Researcher: The target is an anti-sigma factor antagonist from bacteria.

Target sequence: MDLNLKKSGNAVIIYLAGRLDVHLSADIEKEINKLINTEPDSHFVLNLKDVEYMSSSGLRIFVSTMRILKEKKRKLVLCNMNSAVKKIFEVVELTDMFDIFNSEAEALEFLKNF

Starting antibody Fv: VH: QVQLQESGPGLVKPSETLSLTCTVSGFSVSDYKLHWVRQAPGKGLEWLGVISLDESAAYNTPFTSRLTISVDTSKNQFSLKLSSVTAADTAVYYCARLSRQALDHWGQGTLVTVSS VL: EIVLTQSPDFQSVTPKEKVTITCRASQSVSSSVHWYQQKPDQSPKLLIKHTSDLESGIPSRFSGSGSGTDFTLTINSLEAEDAATYYCQQSDYFRKTFGQGTKLEIK

In silico complex, binder last:
Amino acid sequence: MDLNLKKSGNAVIIYLAGRLDVHLSADIEKEINKLINTEPDSHFVLNLKDVEYMSSSGLRIFVSTMRILKEKKRKLVLCNMNSAVKKIFEVVELTDMFDIFNSEAEALEFLKNF
Amino acid sequence: QVQLQESGPGLVKPSETLSLTCTVSGFSVSDYKLHWVRQAPGKGLEWLGVISLDESAAYNTPFTSRLTISVDTSKNQFSLKLSSVTAADTAVYYCARLSRQALDHWGQGTLVTVSS
Amino acid sequence: EIVLTQSPDFQSVTPKEKVTITCRASQSVSSSVHWYQQKPDQSPKLLIKHTSDLESGIPSRFSGSGSGTDFTLTINSLEAEDAATYYCQQSDYFRKTFGQGTKLEIK
């Protein structure tokens, strides 16, 4: 699959959409892992505006990607979660683990510190 | 029991570096975002910055060139260094823990005076 | 940056009265406004999180409400121990901002 993405400053913005089930999450992980290497100096923003639902497989990919980027001194940030997705993060107690923003603009402003 | 305690010199000369340490207990510094906030005498609260779980820090805009926040996980501590201080940096300095987007626990604060 | 403006700056109040403190944000914030109490010579203490959620151990005479740009802290029957400075704080943005504070004194 081809990721919908945009480069802005020191970041690559990845626009995810739909229901992040087992199959879609595996495809996203594959493309993100390629992007980690082809954009080695960029932080990542996951824009979740169009994400309707998050499975445990989707959460695992976000944690894994964050850990890979952390080892490379790079950040993964999230933005534009709807209330359903936000609740899933709260239930599994992952909200404080991530840097989560209400807007893409706020996420990009945060990343200017790095 | 969750506790935070600031420590460091109470007097710093102008143009030098202010250096403070926050020692925490009842939780690990690696599990929470940790903040520095200051309060000039008779004034309100001013947010300085945060260190995140990945040990990266972000700062309030006026301080981006002078402020460093770091963590030492082996000692369960995090630190503040503010360079090139002036009398305007005289304040009580607080460390605080973020939980569920609120600063739920604060240290007792330490007064730092910048004077010749 | 989101500027939070509190009103009033200062109020002298009689015990048992209802007190209302307002906090106005320079732009819309969701339910991520928090309230802190700071008594003389003490560190701030969290009272209310997420606009209206009372922190554990805080007396029920404290309540919070609001949305968008306008938020309110209410003390329904003021007690002498409530003499303090009160701060609102937003957390919708990583750069935290506080209101300038509202000082309450007891007559």

Modeller: Every structure and every gain, loss or tie described here is a computational estimate rather than a measurement.

Researcher: Numbering sequentially along the binder's heavy chain (HC) and light chain (LC), what does HC Lys33Tyr/LC Phe94Tyr do?

Modeller: HC Lys33 forms a salt bridge with target Asp99 and hydrogen-bonds to the backbone of target Phe98, while LC Phe94 rests against target Phe101 and Phe110. The candidate ranks far lower, with no reliable pose. Losing a charge pair and adding a hydroxyl beside a hydrophobic patch could both hurt.

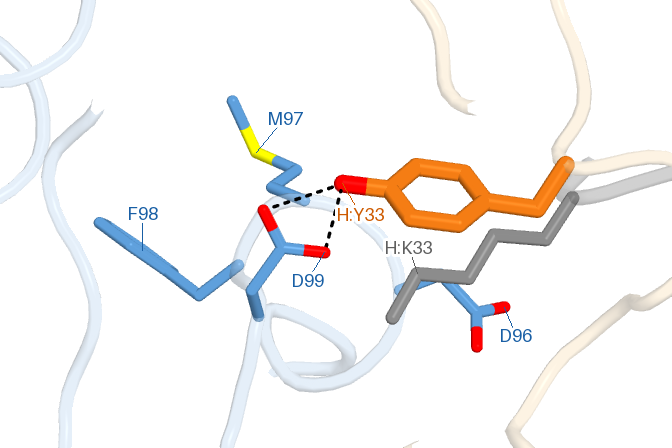
HC Lys33Tyr near target Phe98 and Asp99, with the old side chain gray, the new one orange and target residues blue. The close-ups each come from a single predicted structure, whose polar contacts are dashed; the text goes by what most predictions agree on, which may be fewer bonds.

Researcher: What about HC Ser56Leu/LC Tyr93His?

Modeller: HC Ser56 hydrogen-bonds to target Lys75 and touches target Phe114; LC Tyr93 has no consistent partner. The predicted effect is neutral, so the starting sequence remains the working design. Leucine touches both target residues without the hydrogen bond, while histidine bonds to target Glu106 and LC Asp92 to target Asn102. These gains and losses may cancel.

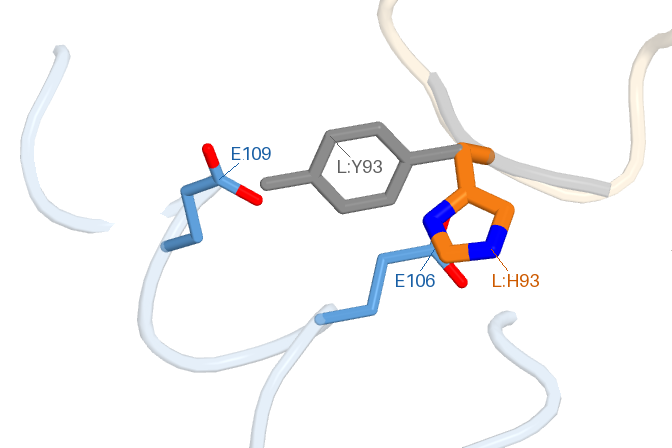
LC Tyr93His beside target Glu106 and Glu109.

Researcher: And HC Ala58Ser/LC Phe94Val?

Modeller: Both original residues contact target Phe110, and LC Phe94 also meets target Phe101. This pair underperforms badly in silico and cannot be placed with confidence. A polar serine and a smaller valine probably cover those aromatic rings less well.

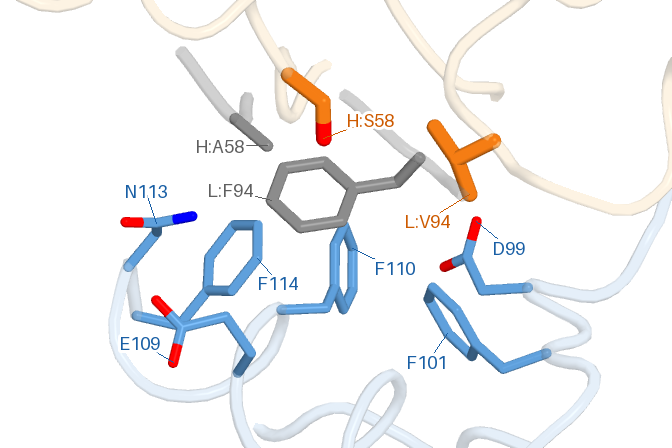
HC Ala58Ser/LC Phe94Val around target Phe101 and Phe110.

Researcher: How does LC Asp92Thr/Tyr93Asn fare?

Modeller: LC Asp92 only grazes target Asn102 and Glu106, and LC Tyr93 makes no lasting contact. The candidate scores far below the working design. No dependable pose emerges, and such faint original contacts do not explain the drop.

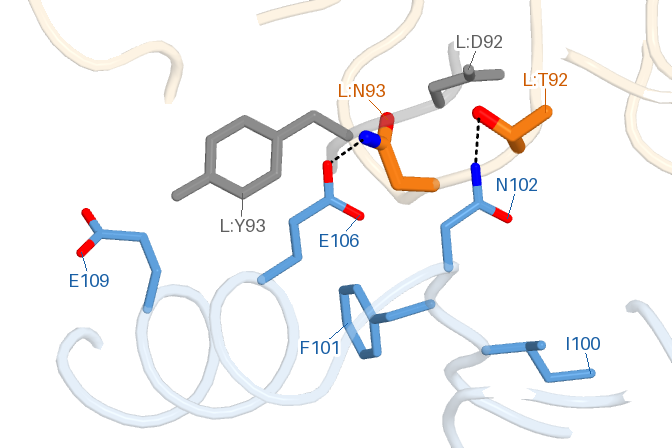
LC Asp92Thr/Tyr93Asn with target Asn102, Glu106 and Glu109.

Researcher: What happens with LC Tyr93Phe/Lys96Val?

Modeller: Neither original residue steadily engages the target. Even so, the candidate is much less likely to bind, by the model, and its placement is uncertain. An effect on the loop's own shape is possible, but the contacts offer no explanation.

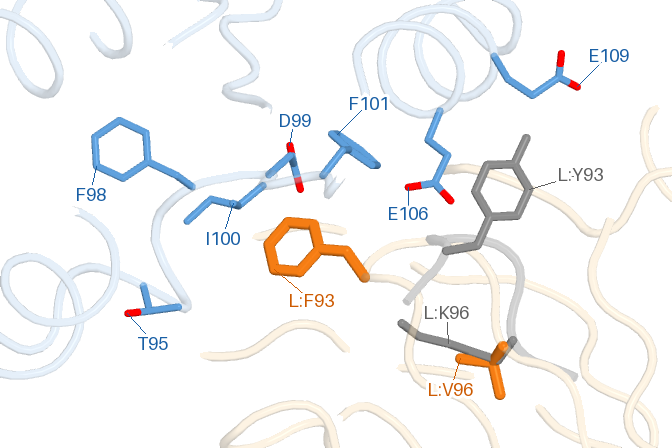
LC Tyr93Phe/Lys96Val overlaid on the working design's pose, near target Asp99, Phe101 and Glu106.

Researcher: What of HC Ala57Thr/LC Arg95Tyr?

Modeller: HC Ala57 brushes target Asn113 and Phe114, and LC Arg95 forms a salt bridge with target Glu109. The predicted effect is negative, with no trustworthy pose. Tyrosine cannot preserve the charge pair, which may contribute, though the threonine could matter too.

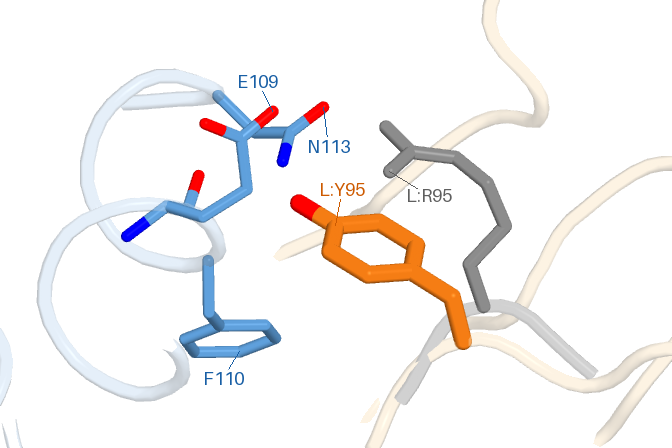
LC Arg95Tyr overlaid on the working design's pose, beside target Glu109, Phe110 and Asn113.

Researcher: How about HC Ser56Tyr/LC Asp92Thr?

Modeller: The serine contacts target Lys75 and Phe114, while the aspartate skims target Asn102 and Glu106. This candidate ranks much lower and has no settled pose. Tyrosine may be too bulky here, but LC Asp92Thr now appears in two poor candidates, so it is also suspect.

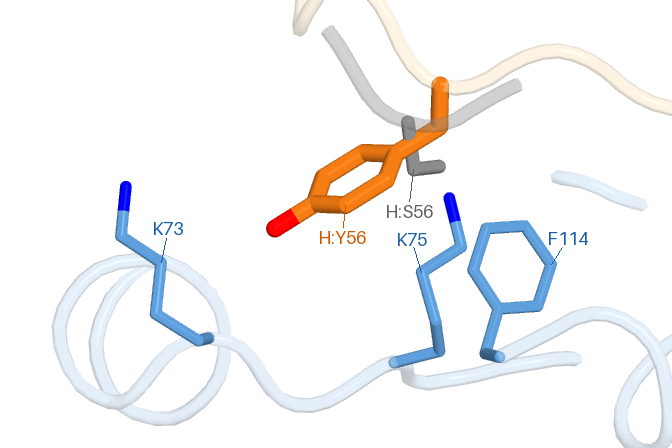
HC Ser56Tyr with target Lys73, Lys75 and Phe114.

Researcher: What does HC Ser99Arg/LC His50Arg give?

Modeller: HC Ser99 lightly touches target Asp96, and LC His50 has no regular partner. The candidate outperforms the working design in silico and replaces it. HC Arg99 just reaches target Glu93 and Asp96, and LC Arg50 grazes target Glu90. Elsewhere, HC Leu98 settles against target Asp96, HC Gln101 hydrogen-bonds to target Glu90, and LC Asp92 to target Asn102. Extra positive charge plausibly suits this acidic surface, though neither arginine can be credited alone.

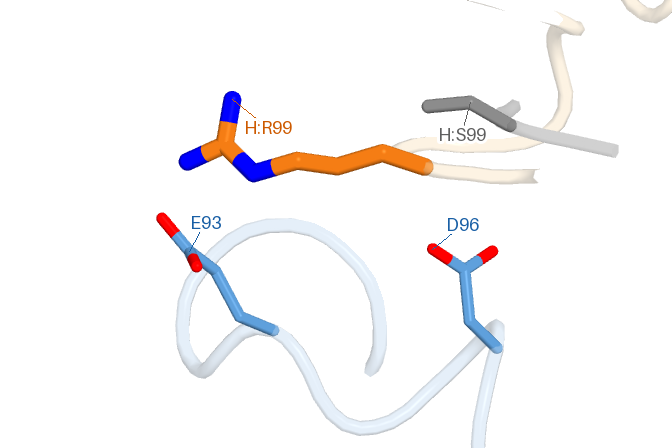
HC Ser99Arg near target Glu93 and Asp96.

Researcher: From there, what about HC Leu53Tyr/Leu98Asp?

Modeller: HC Leu53 hydrogen-bonds through its backbone to target Lys70, and HC Leu98 lies against target Asp96. The predicted effect is strongly negative, leaving no reliable pose. The new aspartate may repel target Asp96, and the tyrosine may crowd its loop.

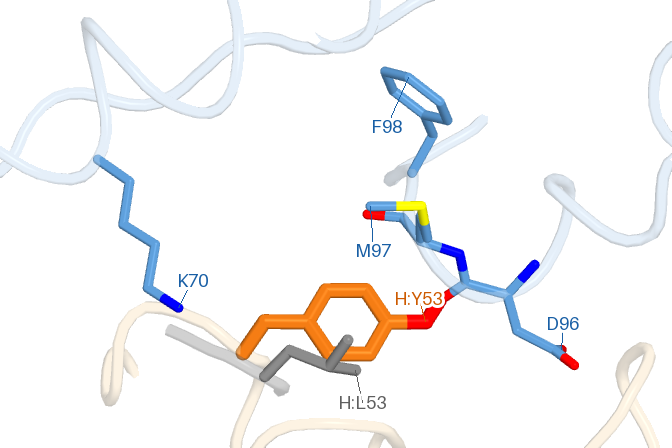
HC Leu53Tyr with target Lys70, Asp96 and Met97.

Researcher: And HC Ala58Leu/LC Asp92Asn?

Modeller: The alanine touches target Phe110, and the aspartate rests on target Asn102 and hydrogen-bonds to it. This candidate ranks higher, and both mutations are kept. Leucine spans target Phe110, Asn113 and Phe114, while asparagine retains the hydrogen bond. HC Arg99 gains a salt bridge with target Glu93, LC Phe94 meets target Glu109, and LC Arg95 bonds to target Asn113. Hydrogen bonds from HC Gln101 to target Glu90 and LC Ser30 to target Lys86 disappear. Fuller hydrophobic coverage and less negative charge near an acidic helix may both help.

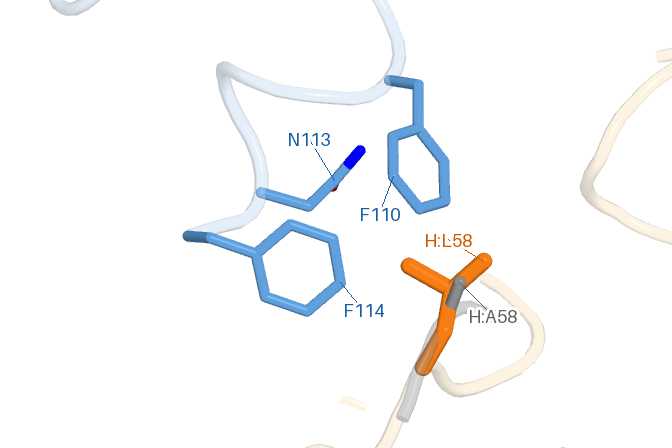
HC Ala58Leu beside target Phe110, Asn113 and Phe114.

Researcher: What follows from HC Asp54Tyr/Leu58Asp?

Modeller: HC Asp54 touches target Lys70 and forms a salt bridge with target Lys75; HC Leu58 covers the patch just described. The candidate scores far below the working design, with no credible placement. Removing a charge pair and putting a carboxylate against aromatic rings are both likely costs.

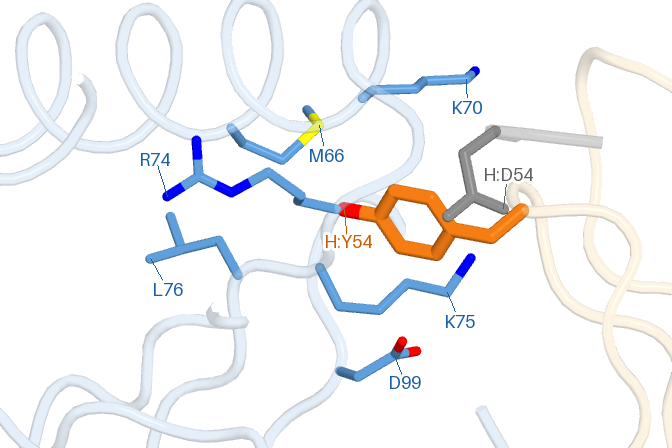
HC Asp54Tyr among target Lys70, Lys75 and Asp99.

Researcher: How does HC Arg100Tyr/LC Phe94Asp compare?

Modeller: HC Arg100 pairs with target Glu93, and its backbone bonds to target Asp96. LC Phe94 contacts target Phe101, Glu109 and Phe110. The candidate ranks about level and is not adopted. Its pose shifts: tyrosine leans on target Glu93 and keeps the backbone bond, while aspartate hydrogen-bonds to the backbone of target Ile100. Both that aspartate and HC Asp54 sit near the like-charged target Asp99, which gains a bond from HC Ser52. HC Leu58 trades target Asn113 and Phe114 for Phe101. The rearrangement seems to compensate for the lost ring.

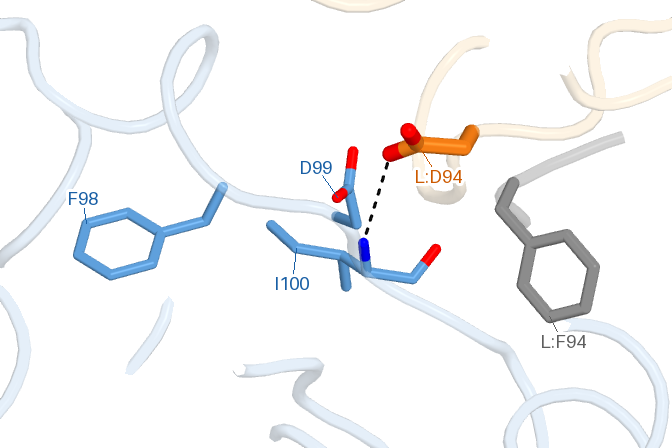
LC Phe94Asp near target Phe98, Asp99 and Ile100, with the earlier binder overlaid on the new pose.

Researcher: What about HC Ala57Ile/Arg99His?

Modeller: The alanine grazes target Phe114, and the arginine has its salt bridge with target Glu93. This candidate underperforms in silico. Isoleucine adds no real contact, and histidine only brushes target Asp96, so the lost bridge is the likelier cause.

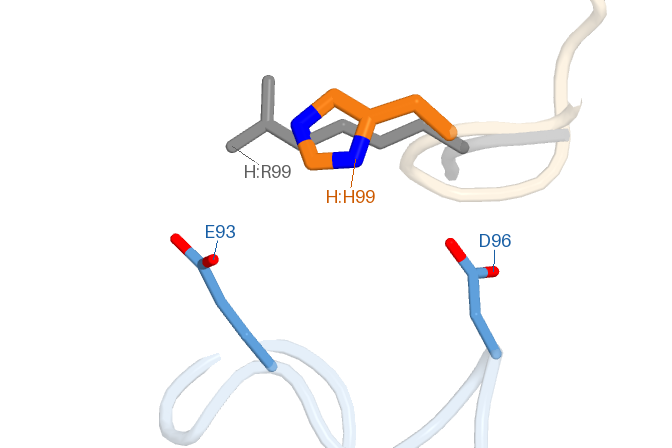
HC Arg99His beside target Glu93 and Asp96.

Researcher: And HC Ala57Tyr/LC Phe94Arg?

Modeller: HC Ala57 scarcely reaches target Phe114, whereas LC Phe94 lies across target Phe101, Glu109 and Phe110. By the model, the candidate is far less likely to bind, and no firm pose appears. Arginine may give up the aromatic packing without compensation, or the tyrosine may not fit.

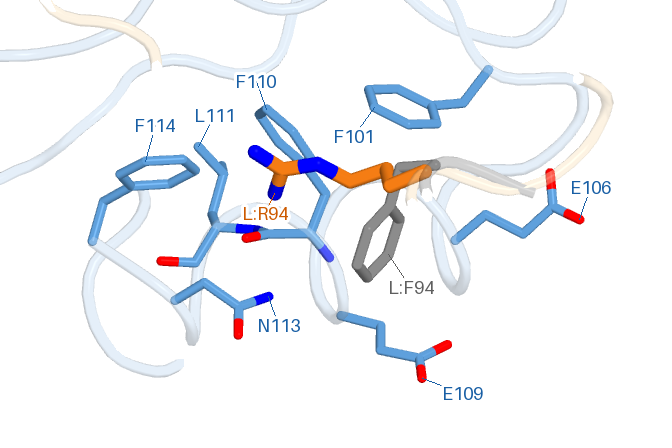
LC Phe94Arg overlaid on the working design's pose, with target Phe101, Glu109 and Phe110.

Researcher: What does HC Asp54Ser/Ala57Phe do?

Modeller: The aspartate touches target Lys70 and pairs with target Lys75, while the alanine sits at the edge of target Phe114. The candidate ranks far lower. Serine keeps contact and a backbone hydrogen bond with target Lys75 but no salt bridge, and phenylalanine only skims the target. HC Gln101 regains its bond to target Glu90, but HC Leu58 loses target Asn113 and Phe114, and LC Asn92 loses its bond to target Asn102. The missing charge and disturbed packing probably both count.

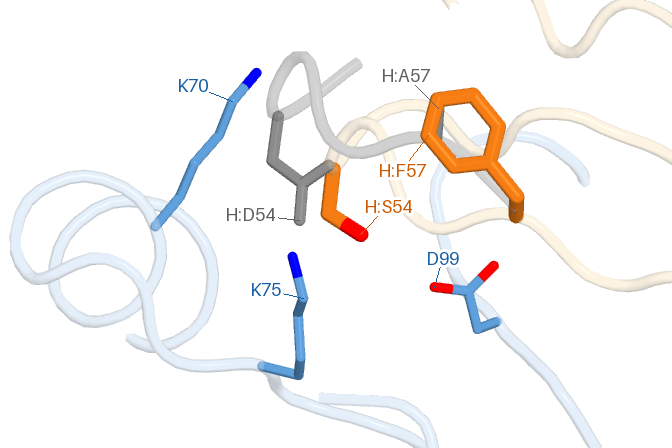
HC Asp54Ser/Ala57Phe with target Lys70, Lys75 and Asp99.

Researcher: How about HC Asp31Lys/Leu58Ala?

Modeller: HC Asp31 has no stable partner, and HC Leu58 spans target Phe110, Asn113 and Phe114. The predicted effect is sharply negative. Lysine finds no partner either, and alanine reaches only target Phe110. Hydrogen bonds from HC Leu53 to target Lys70 and LC Arg95 to target Asn113 also go. This suggests leucine's reach matters, although the charge reversal could contribute.

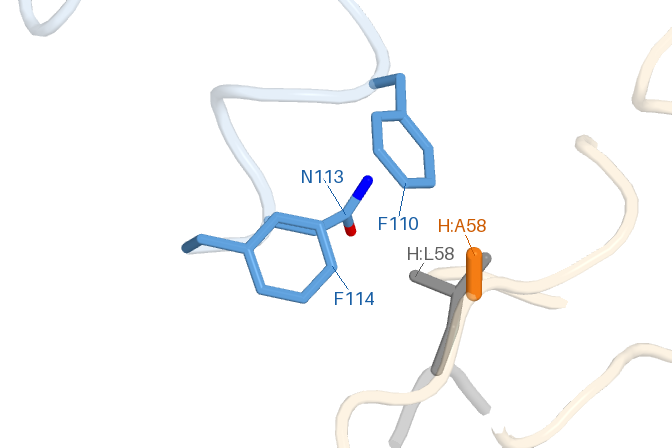
HC Leu58Ala near target Phe110, Asn113 and Phe114.

Researcher: What happens with LC Arg50His/Tyr93Ser?

Modeller: In the working design, LC Arg50 has no persistent contact, and LC Tyr93 now rests on target Glu109 and hydrogen-bonds to it. The candidate scores far above that design and takes its place. The restored histidine has no steady partner, and serine just grazes target Glu106. The gains lie elsewhere: HC Tyr32 meets target Asp96, HC Gln101 bonds to the backbone of target Ile100, and LC Ser30 touches target Asn102. Meanwhile, HC Leu53 loses its bond to target Lys70, and HC Leu98 and Gln101 lose contacts with target Asp96. Smaller side chains may let the loops settle differently, but the local contacts do not explain so large a gain.

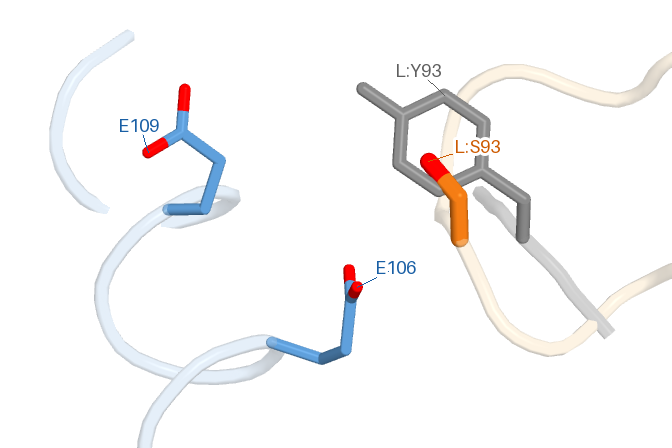
LC Tyr93Ser beside target Glu106 and Glu109.

Researcher: And HC Arg100Ala/LC Arg95Asn?

Modeller: HC Arg100 bonds through its backbone to target Asp96, and LC Arg95 lightly touches target Asn113. This candidate ranks lower. Alanine keeps the backbone bond, asparagine has no steady contact, and LC Phe94 picks up target Asn113, but HC Arg99 loses its salt bridge with target Glu93. The replaced arginines may help indirectly, through overall charge or loop shape.

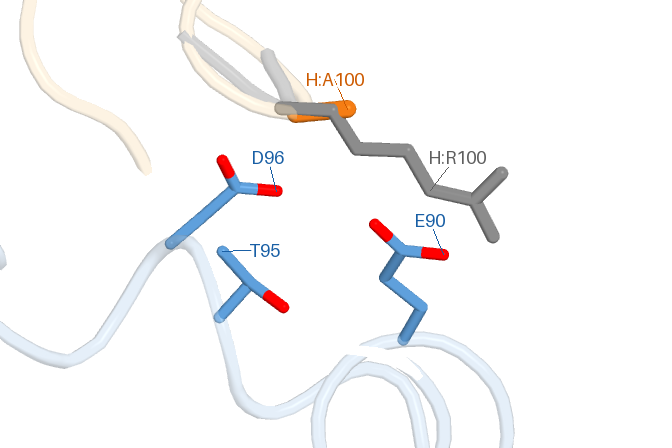
HC Arg100Ala with target Glu90, Thr95 and Asp96.

Researcher: Which design comes out best overall?

Modeller: The one carrying HC Ala58Leu/Ser99Arg and LC Asp92Asn/Tyr93Ser, with LC His50 back as it began. It ranks far higher than the start, and its interface is predicted with confidence.

Final sequence: VH: QVQLQESGPGLVKPSETLSLTCTVSGFSVSDYKLHWVRQAPGKGLEWLGVISLDESALYNTPFTSRLTISVDTSKNQFSLKLSSVTAADTAVYYCARLRRQALDHWGQGTLVTVSS VL: EIVLTQSPDFQSVTPKEKVTITCRASQSVSSSVHWYQQKPDQSPKLLIKHTSDLESGIPSRFSGSGSGTDFTLTINSLEAEDAATYYCQQSNSFRKTFGQGTKLEIK

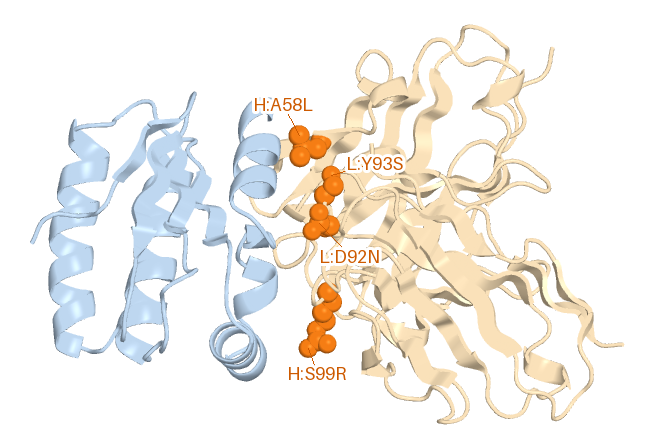
The whole final complex, with the target pale blue, the binder pale orange and side chains that differ from the start as orange spheres.

Researcher: So what does this target want from a binder?

Modeller: The predictions favor hydrophobic cover for target Phe101, Phe110 and Phe114, supplied by HC Leu58 and LC Phe94. They also favor matched charges: HC Lys33 with target Asp99, HC Asp54 with target Lys75, and HC Arg99 with target Glu93. Neutral polar side chains add hydrogen bonds, from HC Ser56 to target Lys75, LC Ser32 and Asn92 to target Asn102, and HC Gln101 to the backbone of target Ile100. HC Tyr32 and the backbone of HC Arg100 engage target Asp96, while HC 57 and LC 93 are small in the best design.

The predictions argue against breaking those salt bridges, making HC 58 small or polar, enlarging HC 57, or placing aspartate at HC 98 or threonine at LC 92. Replacing LC Phe94 breaks even only in a candidate whose pose shifts. Because the mutations come in pairs, each single-position preference remains an inference.